# Reading a nanobody interface on a DUF302 domain, one mutation at a time

The target is a DUF302 domain-containing protein from Thermoplasmatales.

Target sequence: MYAYEKVVDSGADQLFSRIYKKLKDENWVVVSYVDISEMMKKQYNITMEPYYIMDVCYPPAARELLDDNYDIGAFIPCKVILAQRDKKTKVIIPRPSVLSREFLNSSGKIAEKYEDIIINLVDAEIK

Starting nanobody, with residues numbered sequentially along the chain: QVQLQESGGGLVQAGGSLRLSCAASGSTYSINEMGWYRQAPGKEREFVAGILGPGVTDYADSVKGRFTISRDNDTVYLQMNSLKPEDTAVYYCAAALGVVGRNVGGMDYWGQGTQVTVSS

Predicted structure:
């Protein structure tokens, strides 16, 4: 599977807040996020349910990952996607380890170490 | 081109309240973070409170419990209760397209500031 995926009965705004606080407490950085629904409303006057794409980084890991495979920037920073539909939210975390093995001829071992940490943090928070 | 316009500053007695507001205009992009900073005479500008679009908030320890930040789209508010003379400063609205936390240097846009003066 290319990603961790889980559907929960919480709204994306609430999940964003819980996940953000957990990541911050564990010294992970949310560098930015894309608010798809706000962008669609502002630019096209289209209303949709909340859809967030969080860019998440552990800065010490970035140097290690780039030293291992300089093309890894195609798949990092890690993303946490919160896609709300019909009062449920799908949480998606693409796995750079899988993607780099498939497309970059990499072992993916360093990426797997860091993605497993963020996946476990997020999975424990949304239970 | 994002422009920030603050309002709501003024003179108030210690223990009193003020409500600051700041509207951002001209952004075609989502503004990830909005916040309030303040600068007293002779001091460096310091973080007061920040808020993300989904509603996540953060507060400086010196104002926690007394100040409340809130956000409605691209308008940010600061409710300031139980004001103290040490809260006297110019208060600046700030906005970033990314997430910067308490880093003054990471904010992309700044308002011109509004004076808050708390008399004893």
């Amino acid at each position: 599977m290319y990603a961790y995926e889980k559907v929960v009965d919480s709204g994306a705004d609430q999940l964003f807040s819980r996940i953000y606080k957990k990541l911050k407490d564990e010294n992970w950085v949310v560098v930015s996020y894309v608010d798809i629904s706000e962008m669609m409303k502002k630019q096209y006057n289209i209303t949709m349910e909340p859809y967030y794409i969080m860019d998440v980084c552990y800065p010490p890991a970035a140097r290690e990952l780039l030293d291992d495979n300089y093309d890894i920037g195609a798949f990092i920073p890690c993303k946490v996607i919160l896609a709300q539909r019909d009062k449920k939210t799908k949480v998606i975390i693409p796995r750079p380890s899988v993607l780099s093995r498939e497309f970059l001829n990499s072992s993916g071992k360093i990426a797997e170490k860091y993605e497993d940490i963020i996946i476990n943090l997020v999975d424990a928070e949304i239970k | 081109q994002v422009q920030l316009q603050e309002s709501g500053g003024g003179l108030v007695q210690a223990g009193g309240s003020l409500r600051l507001s700041c509207a951002a205009s001209g952004s075609t992009y989502s503004i990830n973070e909005m916040g309030w900073y303040r600068q007293a005479p002779g001091k460096e500008r310091e973080f007061v409170a920040g808020i993300l679009g989904p509603g996540v908030t953060d507060y400086a320890d010196s104002v926690k419990g007394r100040f409340t930040i809130s956000r409605d789209n691209d308008t940010v508010y600061l409710q300031m209760n139980s004001l103290k003379p040490e809260d006297t400063a110019v208060y600046y609205c700030a906005a970033a397209l990314g997430v910067v936390g308490r880093n003054v240097g990471g904010m992309d846009y700044w308002g011109q500031g509004t004076q808050v003066t708390v008399s004893s």

Every structure here is a computed model, and every verdict on binding is a prediction drawn from how that modelled interface is judged, not a laboratory measurement.

## 1. What does an acidic residue do at the start of CDR1, with S27D?

S27 sits in CDR1, where it makes only slight contact with the target's K42, a helix residue. The mutation swaps a small polar side chain for a negatively charged one.

The modelled interface improves, and S27D becomes the current lead. D27 itself holds no steady contact. Its neighbours shift instead: T28 now hydrogen-bonds to K42, and Y29 packs against the target's M39 and K42. In exchange, the backbone hydrogen bonds from T28 to Q43 and from Y29 to K42 disappear, as does L52's packing on Y33. A negative charge near a lysine may be favourable even without a settled contact, though that is an inference.

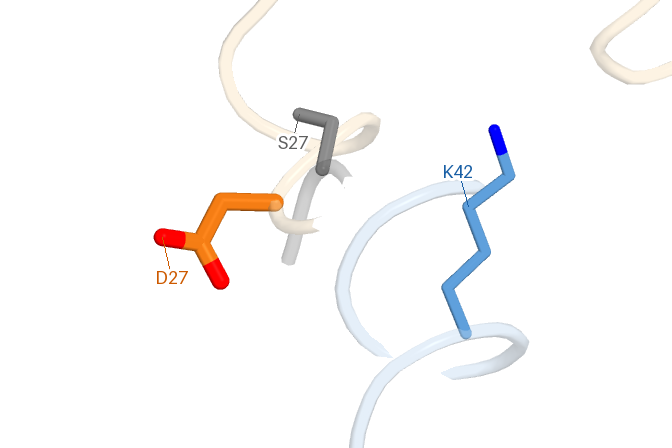
Close-up of S27D near the target's K42, with the old side chain in gray, the new one in orange and the target's residue in blue. Only one of the repeated predictions is pictured each time, with dashes for its possible hydrogen bonds; only those that persist from model to model count as bonds in the text.

## 2. Can two glycines give way to larger side chains, with G53F + G98D?

G53, in CDR2, offers the target's strand residue Y33 a hydrogen bond from its backbone. G98, in CDR3, lightly meets the target's V31 and S32. One mutation brings in a large aromatic ring, the other a negative charge.

This design is a far poorer predicted binder, so the current lead stays. The model does not place F53 or D98 dependably enough to read their contacts. Bulk at 53 or charge at 98 could each be the problem, and the pair cannot say which.

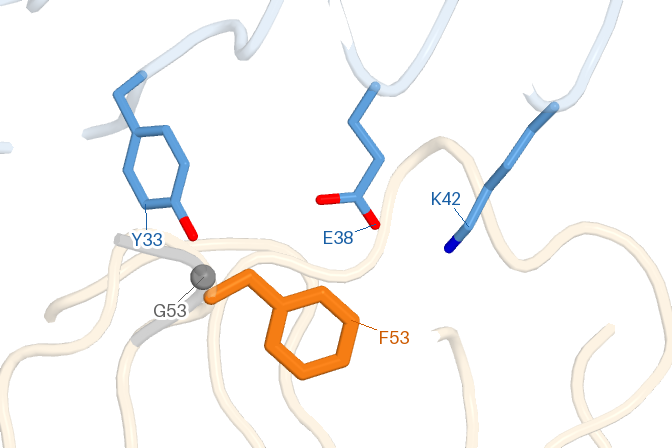
Close-up of G53F beside the target's Y33, E38 and K42.

## 3. What if CDR2 takes a tryptophan while CDR1 loses a hydroxyl, with T28A + G53W?

In the current lead, T28 hydrogen-bonds to the target's K42, and G53 keeps its backbone hydrogen bond to Y33. Alanine cannot make a side-chain hydrogen bond, while tryptophan adds a large ring with one polar group.

The change is expected to hurt, and the lead is kept. W53 retains the backbone bond to Y33 and also packs on, and hydrogen-bonds to, the target's E38. A28 has no steady contact, and V99 no longer packs on S32. The lost T28 bond may outweigh what tryptophan gains, but the two mutations are not separated here.

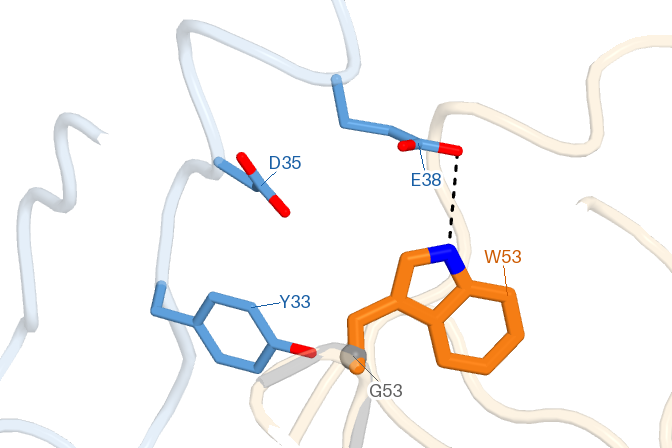
Close-up of G53W beside the target's Y33, D35 and E38.

## 4. Does a positive charge suit the middle of CDR2, with L52R?

L52 packs its greasy side chain on F16 and Y20, two aromatic residues on a target helix. Arginine is longer and carries a positive charge.

The modelled interface deteriorates sharply, and the current lead is unchanged. R52 has no reliable position in the model. The likely reason is polarity: a charged group is a poor replacement for leucine against two aromatic rings, and the target's K24, also positive, lies nearby.

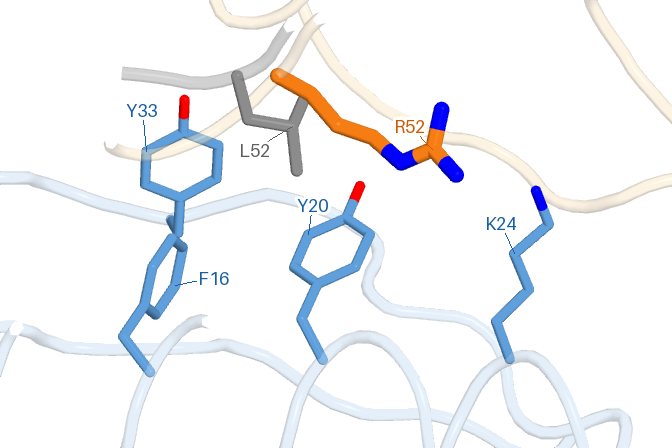
Close-up of L52R beside the target's F16, Y20, K24 and Y33.

## 5. Is a larger aromatic useful in CDR1, with Y29W + G98A?

Y29 packs on the target's M39, K42 and Q43, all on one helix. G98 still makes only light contact with V31 and S32. The first mutation exchanges one aromatic for a bigger one, and the second adds a single methyl group.

Together they make a better predicted binder, and both join the current lead. W29 keeps all three packing partners and adds a hydrogen bond to Q43, while A98 touches the same two residues as lightly as before. Elsewhere, P54 trades packing on Y33 for packing on D13, and V99 loses Y20. Tryptophan's larger surface and polar ring group plausibly help, but alanine's share is unknown.

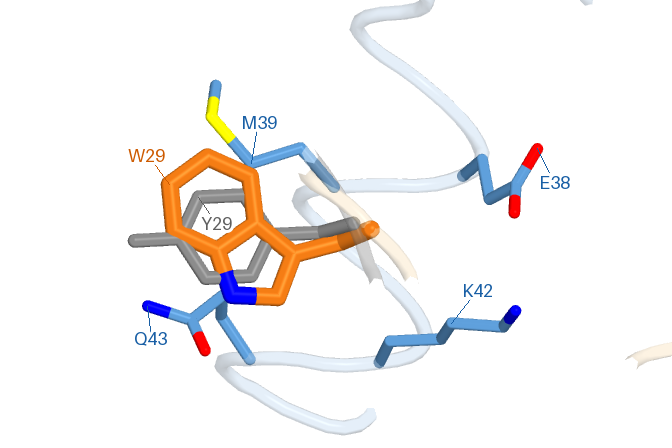
Close-up of Y29W beside the target's E38, M39, K42 and Q43.

## 6. Can aromatic rings replace smaller residues in two loops, with L52F + A98Y?

L52 is again the residue packed on the target's F16 and Y20, and A98 is the small CDR3 residue grazing V31 and S32. Both mutations bring in a ring, and tyrosine is much the larger step up in size.

The result is expected to be much weaker binding, so the lead stands. Neither F52 nor Y98 settles into a trustworthy position. Phenylalanine is as greasy as leucine, so polarity is not an obvious culprit; crowding at either site is possible, and the pair leaves it open.

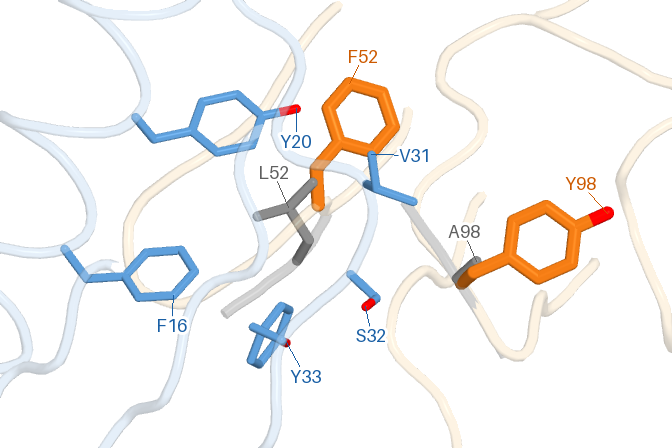
Close-up of L52F and A98Y beside the target's F16, Y20, V31, S32 and Y33.

## 7. How does CDR2 take two polar additions, with G53S + V56Y?

G53 contributes its backbone hydrogen bond to the target's Y33. V56 packs on F16, S17 and Y20 of the target helix. Serine adds a hydroxyl, and tyrosine adds a ring with a hydroxyl.

The prediction barely moves, and the current lead remains. S53 keeps the backbone bond, packs on Y33, and forms side-chain hydrogen bonds to Y33 and D35. Y56 still packs on S17 and Y20 but leaves F16, which L52 also stops packing on. P54 regains Y33 and V99 regains Y20. Gains and losses may roughly cancel.

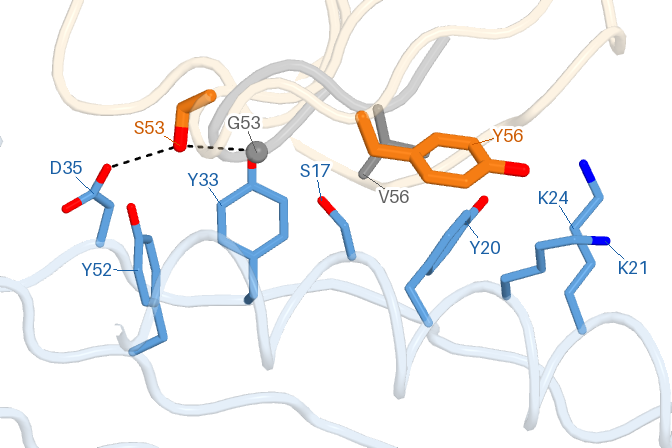
Close-up of V56Y and G53S beside the target's S17, Y20, K21, K24, Y33, D35 and Y52.

## 8. Would a polar ring serve better than proline, with T28M + P54H?

T28 hydrogen-bonds to the target's K42, and P54, in CDR2, packs on D13 and F16. Methionine is greasy and flexible; histidine is a polar ring.

The modelled interface becomes far worse, and the lead does not change. M28 only skims K42. H54 still packs on D13 and gains hydrogen bonds to D35 and Y52, but it gives up F16, and W29 loses its packing on K42. New polar contacts may not repay the lost greasy one, though the T28 change could matter just as much.

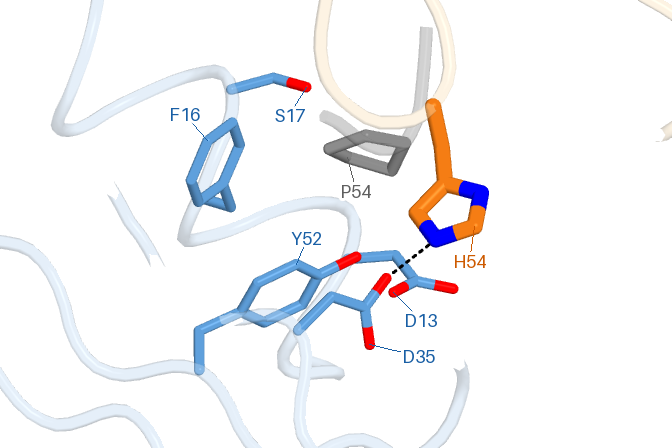
Close-up of P54H beside the target's D13, F16, S17, D35 and Y52.

## 9. What does tyrosine do by itself at position 56, with V56Y?

V56 packs on the target's F16, S17 and Y20. This time the swap to tyrosine comes alone.

The design is predicted to bind about as well as the current lead, which is retained. Y56 packs on S17, Y20 and K21, giving up F16, while V99 picks up Y20. Either side chain seems to find enough surface on this helix, so the exchange looks neutral.

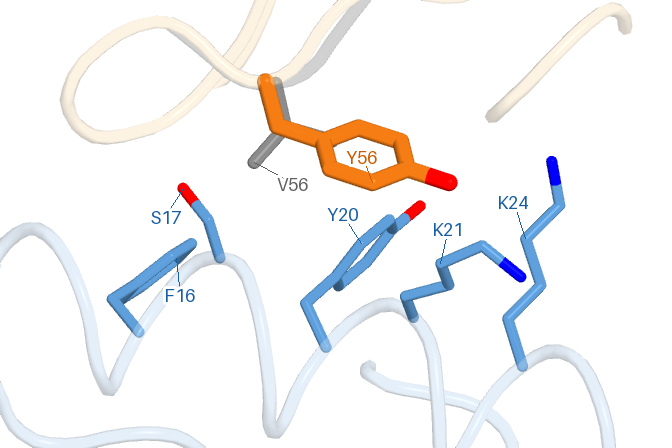
Close-up of V56Y beside the target's F16, S17, Y20, K21 and K24.

## 10. Does a charge late in CDR3 alter the picture, with V56Y + G105D?

V56 starts from the same packing on F16, S17 and Y20. G105, in CDR3, has no steady contact with the target, and the mutation gives it a negative charge.

Once more the modelled interface holds level, and the lead carries on. Y56 again packs on S17, Y20 and K21, V99 again gains Y20, and D105 touches nothing steadily. A charge that meets no target residue would plausibly matter little.

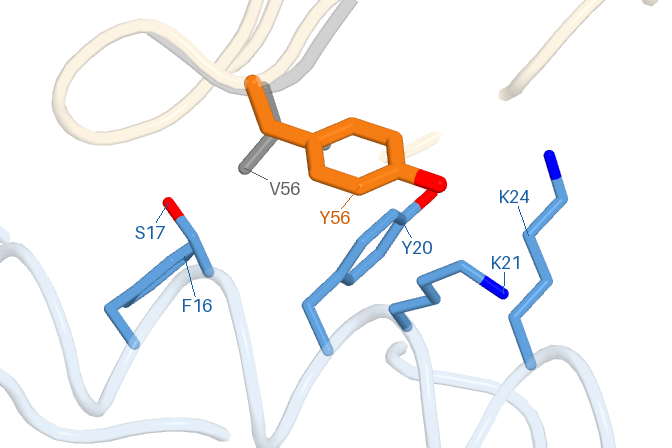
Close-up of V56Y, from the design that also carries G105D, beside the target's F16, S17, Y20, K21 and K24.

## 11. Is the acid at the end of CDR2 replaceable by tyrosine, with D58Y?

D58 lies close to the target's K24, making light contact in this lead where the starting model showed a salt bridge. Tyrosine is larger and uncharged.

The mutation is expected to hurt badly, and the current lead stays in place. Y58 touches K24 just as lightly as D58 did, so the contacts alone do not explain so large a drop. The missing negative charge opposite a lysine is the likeliest reason.

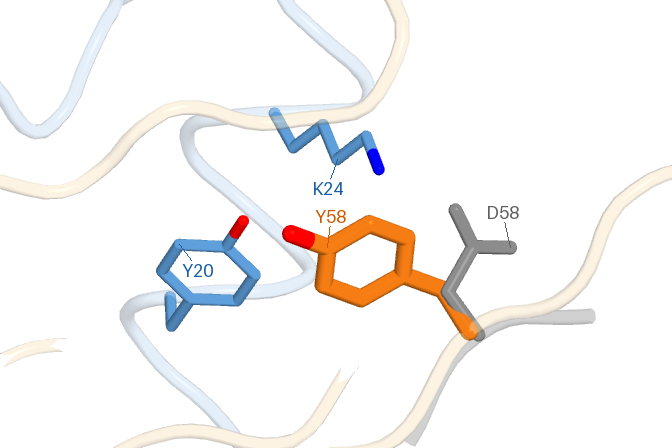
Close-up of D58Y beside the target's Y20 and K24.

## 12. Does histidine fare differently beside a leucine, with P54H + V56L?

P54 packs on the target's D13 and F16, and V56 on F16, S17 and Y20. Histidine brings polarity, while leucine is simply a slightly larger greasy residue.

This is a poorer predicted binder, and the lead is not replaced. H54 has only loose contact with D35 and Y52, and proline's packing is gone. L56 keeps all of valine's partners and adds K21, and V99 gains Y20. With the contacts at 56 intact, the loss at 54 is the more likely cause, but the mutations were not tested apart.

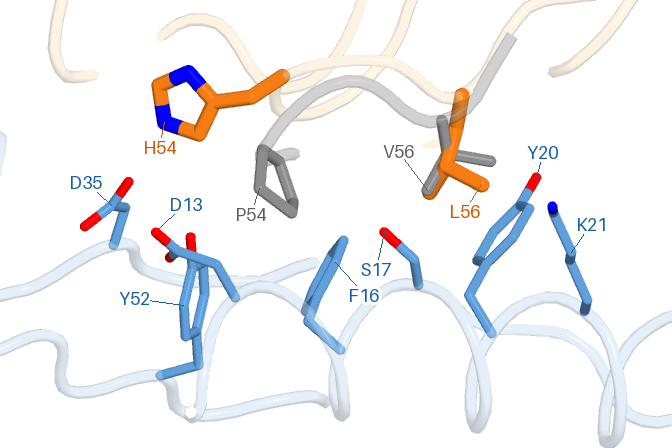
Close-up of V56L and P54H beside the target's D13, F16, S17, Y20, K21, D35 and Y52.

## 13. Can residues away from the contacts matter, with S30R + M34V?

S30 and M34 are both CDR1 residues without steady contact to the target. Arginine adds length and positive charge; valine is a smaller greasy residue than methionine.

The modelled interface improves, and both mutations enter the current lead. Neither R30 nor V34 gains a steady contact. The visible changes lie elsewhere: the binder's framework residue N73 now hydrogen-bonds to K42, while N32 stops packing on S32. These contacts do not clearly account for the gain, nor show which mutation matters.

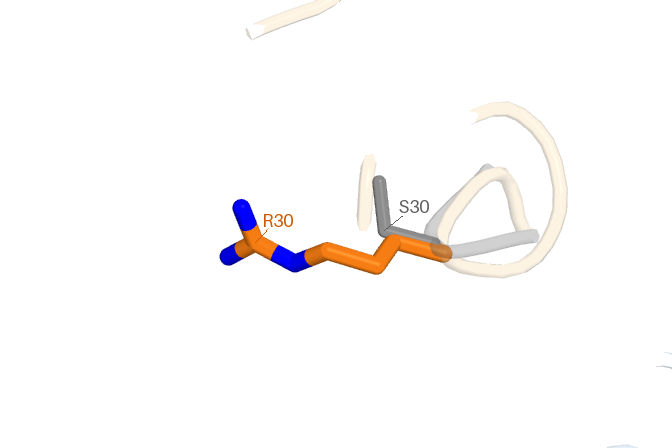
Close-up of S30R, with no target residue close enough to be drawn.

## 14. What does serine do alone at position 53, with G53S?

G53 still gives its backbone hydrogen bond to the target's Y33. Here serine arrives without any change at 56.

It is expected to hurt, so the lead holds. S53 keeps the backbone bond, packs on Y33 and hydrogen-bonds to D35; L52 and P54 also come to pack on Y33, and V99 loses S32. On paper that is a net gain in contacts, so they do not explain the decline.

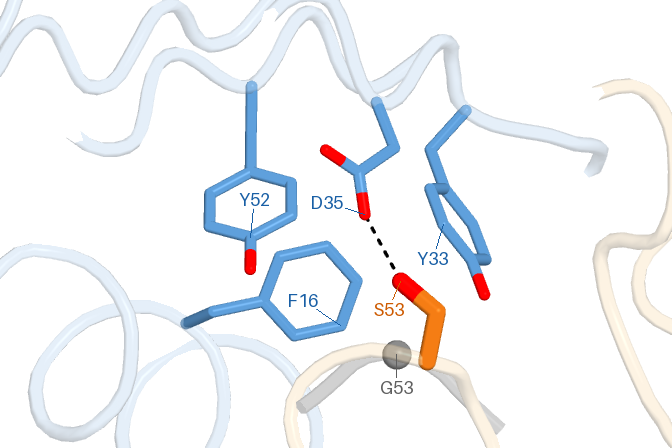
Close-up of G53S beside the target's F16, Y33, D35 and Y52.

## 15. Could a purely greasy ring work at position 58, with D58F?

D58 now forms a full salt bridge with the target's K24. Phenylalanine has neither charge nor hydroxyl.

The predicted binding falls steeply, and the current lead is untouched. F58 packs on Y20 instead, and P54 gains Y33, but L52 loses F16 and P54 loses D13. As with tyrosine here, the lost negative charge beside K24 is the likely reason, and aromatic packing does not make up for it.

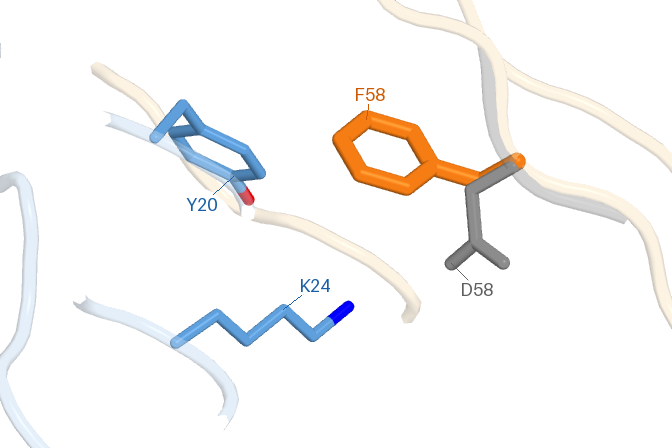
Close-up of D58F beside the target's Y20 and K24.

## 16. How much does the CDR3 backbone matter, with A98I + V99P?

A98 lightly touches the target's V31 and S32. V99 packs on Y20, V30, V31, S32 and Y33, and its backbone pairs with that of V31 through a hydrogen bond. Isoleucine adds bulk, and proline restricts the backbone.

The design is a poorer predicted binder, and the lead survives. I98 touches the same residues as lightly as before. P99 packs only on V30, S32 and Y33, and the backbone bond to V31 is gone, as is D58's salt bridge. Proline has less backbone hydrogen-bonding capacity than valine, which probably contributes.

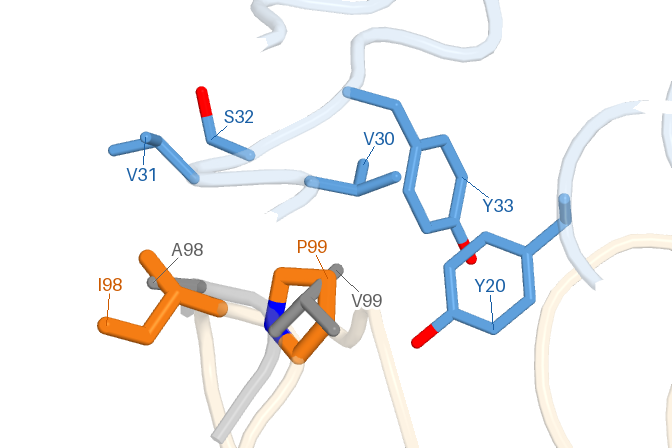
Close-up of V99P and A98I beside the target's Y20, V30, V31, S32 and Y33.

## Which design comes out best?

The best is the one carrying S27D, Y29W, S30R, M34V and G98A. It is predicted to be a far better binder than the start, though its modelled interface earns only moderate confidence.

Final sequence: QVQLQESGGGLVQAGGSLRLSCAASGDTWRINEVGWYRQAPGKEREFVAGILGPGVTDYADSVKGRFTISRDNDTVYLQMNSLKPEDTAVYYCAAALAVVGRNVGGMDYWGQGTQVTVSS

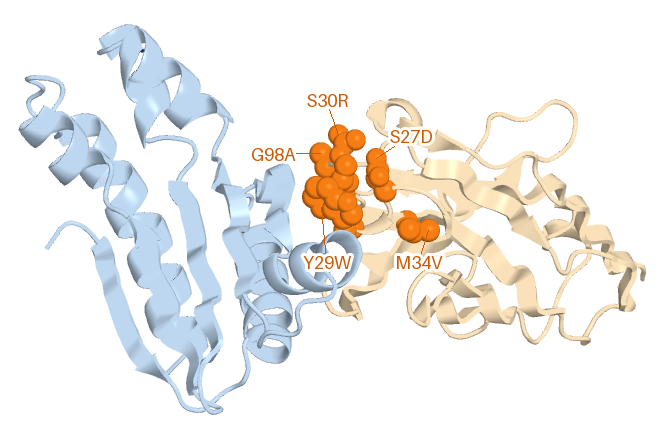
The whole final complex, with the target in pale blue, the binder in pale orange, and the side chains that differ from the start as orange spheres.

## What does this target want from a binder?

The predictions favor a greasy CDR2 surface against the target helix bearing F16 and Y20. Position 52 wants leucine: arginine alone does great harm, and phenylalanine fails in company with A98Y. Position 54 favors proline, since histidine does poorly in both pairings. Position 56 is more forgiving, with valine and tyrosine about equal.

Beside that patch, position 58 wants a negative charge facing K24. Tyrosine and phenylalanine each fail there alone, the clearest warning in the series. Position 53 is best left as glycine. Its backbone bond to Y33 survives serine and tryptophan, yet no replacement is predicted to do better, and extra contacts there are a poor guide.

In CDR3, V99 spans the strand from V30 to Y33 and pairs with V31's backbone, so proline is best avoided, with the caveat that it was tested alongside A98I. A small residue at 98 looks safest, though every change there had a partner.

In CDR1, a large aromatic at 29 suits the helix with M39, K42 and Q43, and aspartate at 27 helps by itself. N32, which bonds to Y33 through both backbone and side chain, was never varied, nor was D74, which forms a salt bridge with K42; keeping both is the cautious choice. The gain from S30R + M34V is a reminder that residues without target contacts can still matter in the model, for reasons the contacts do not reveal.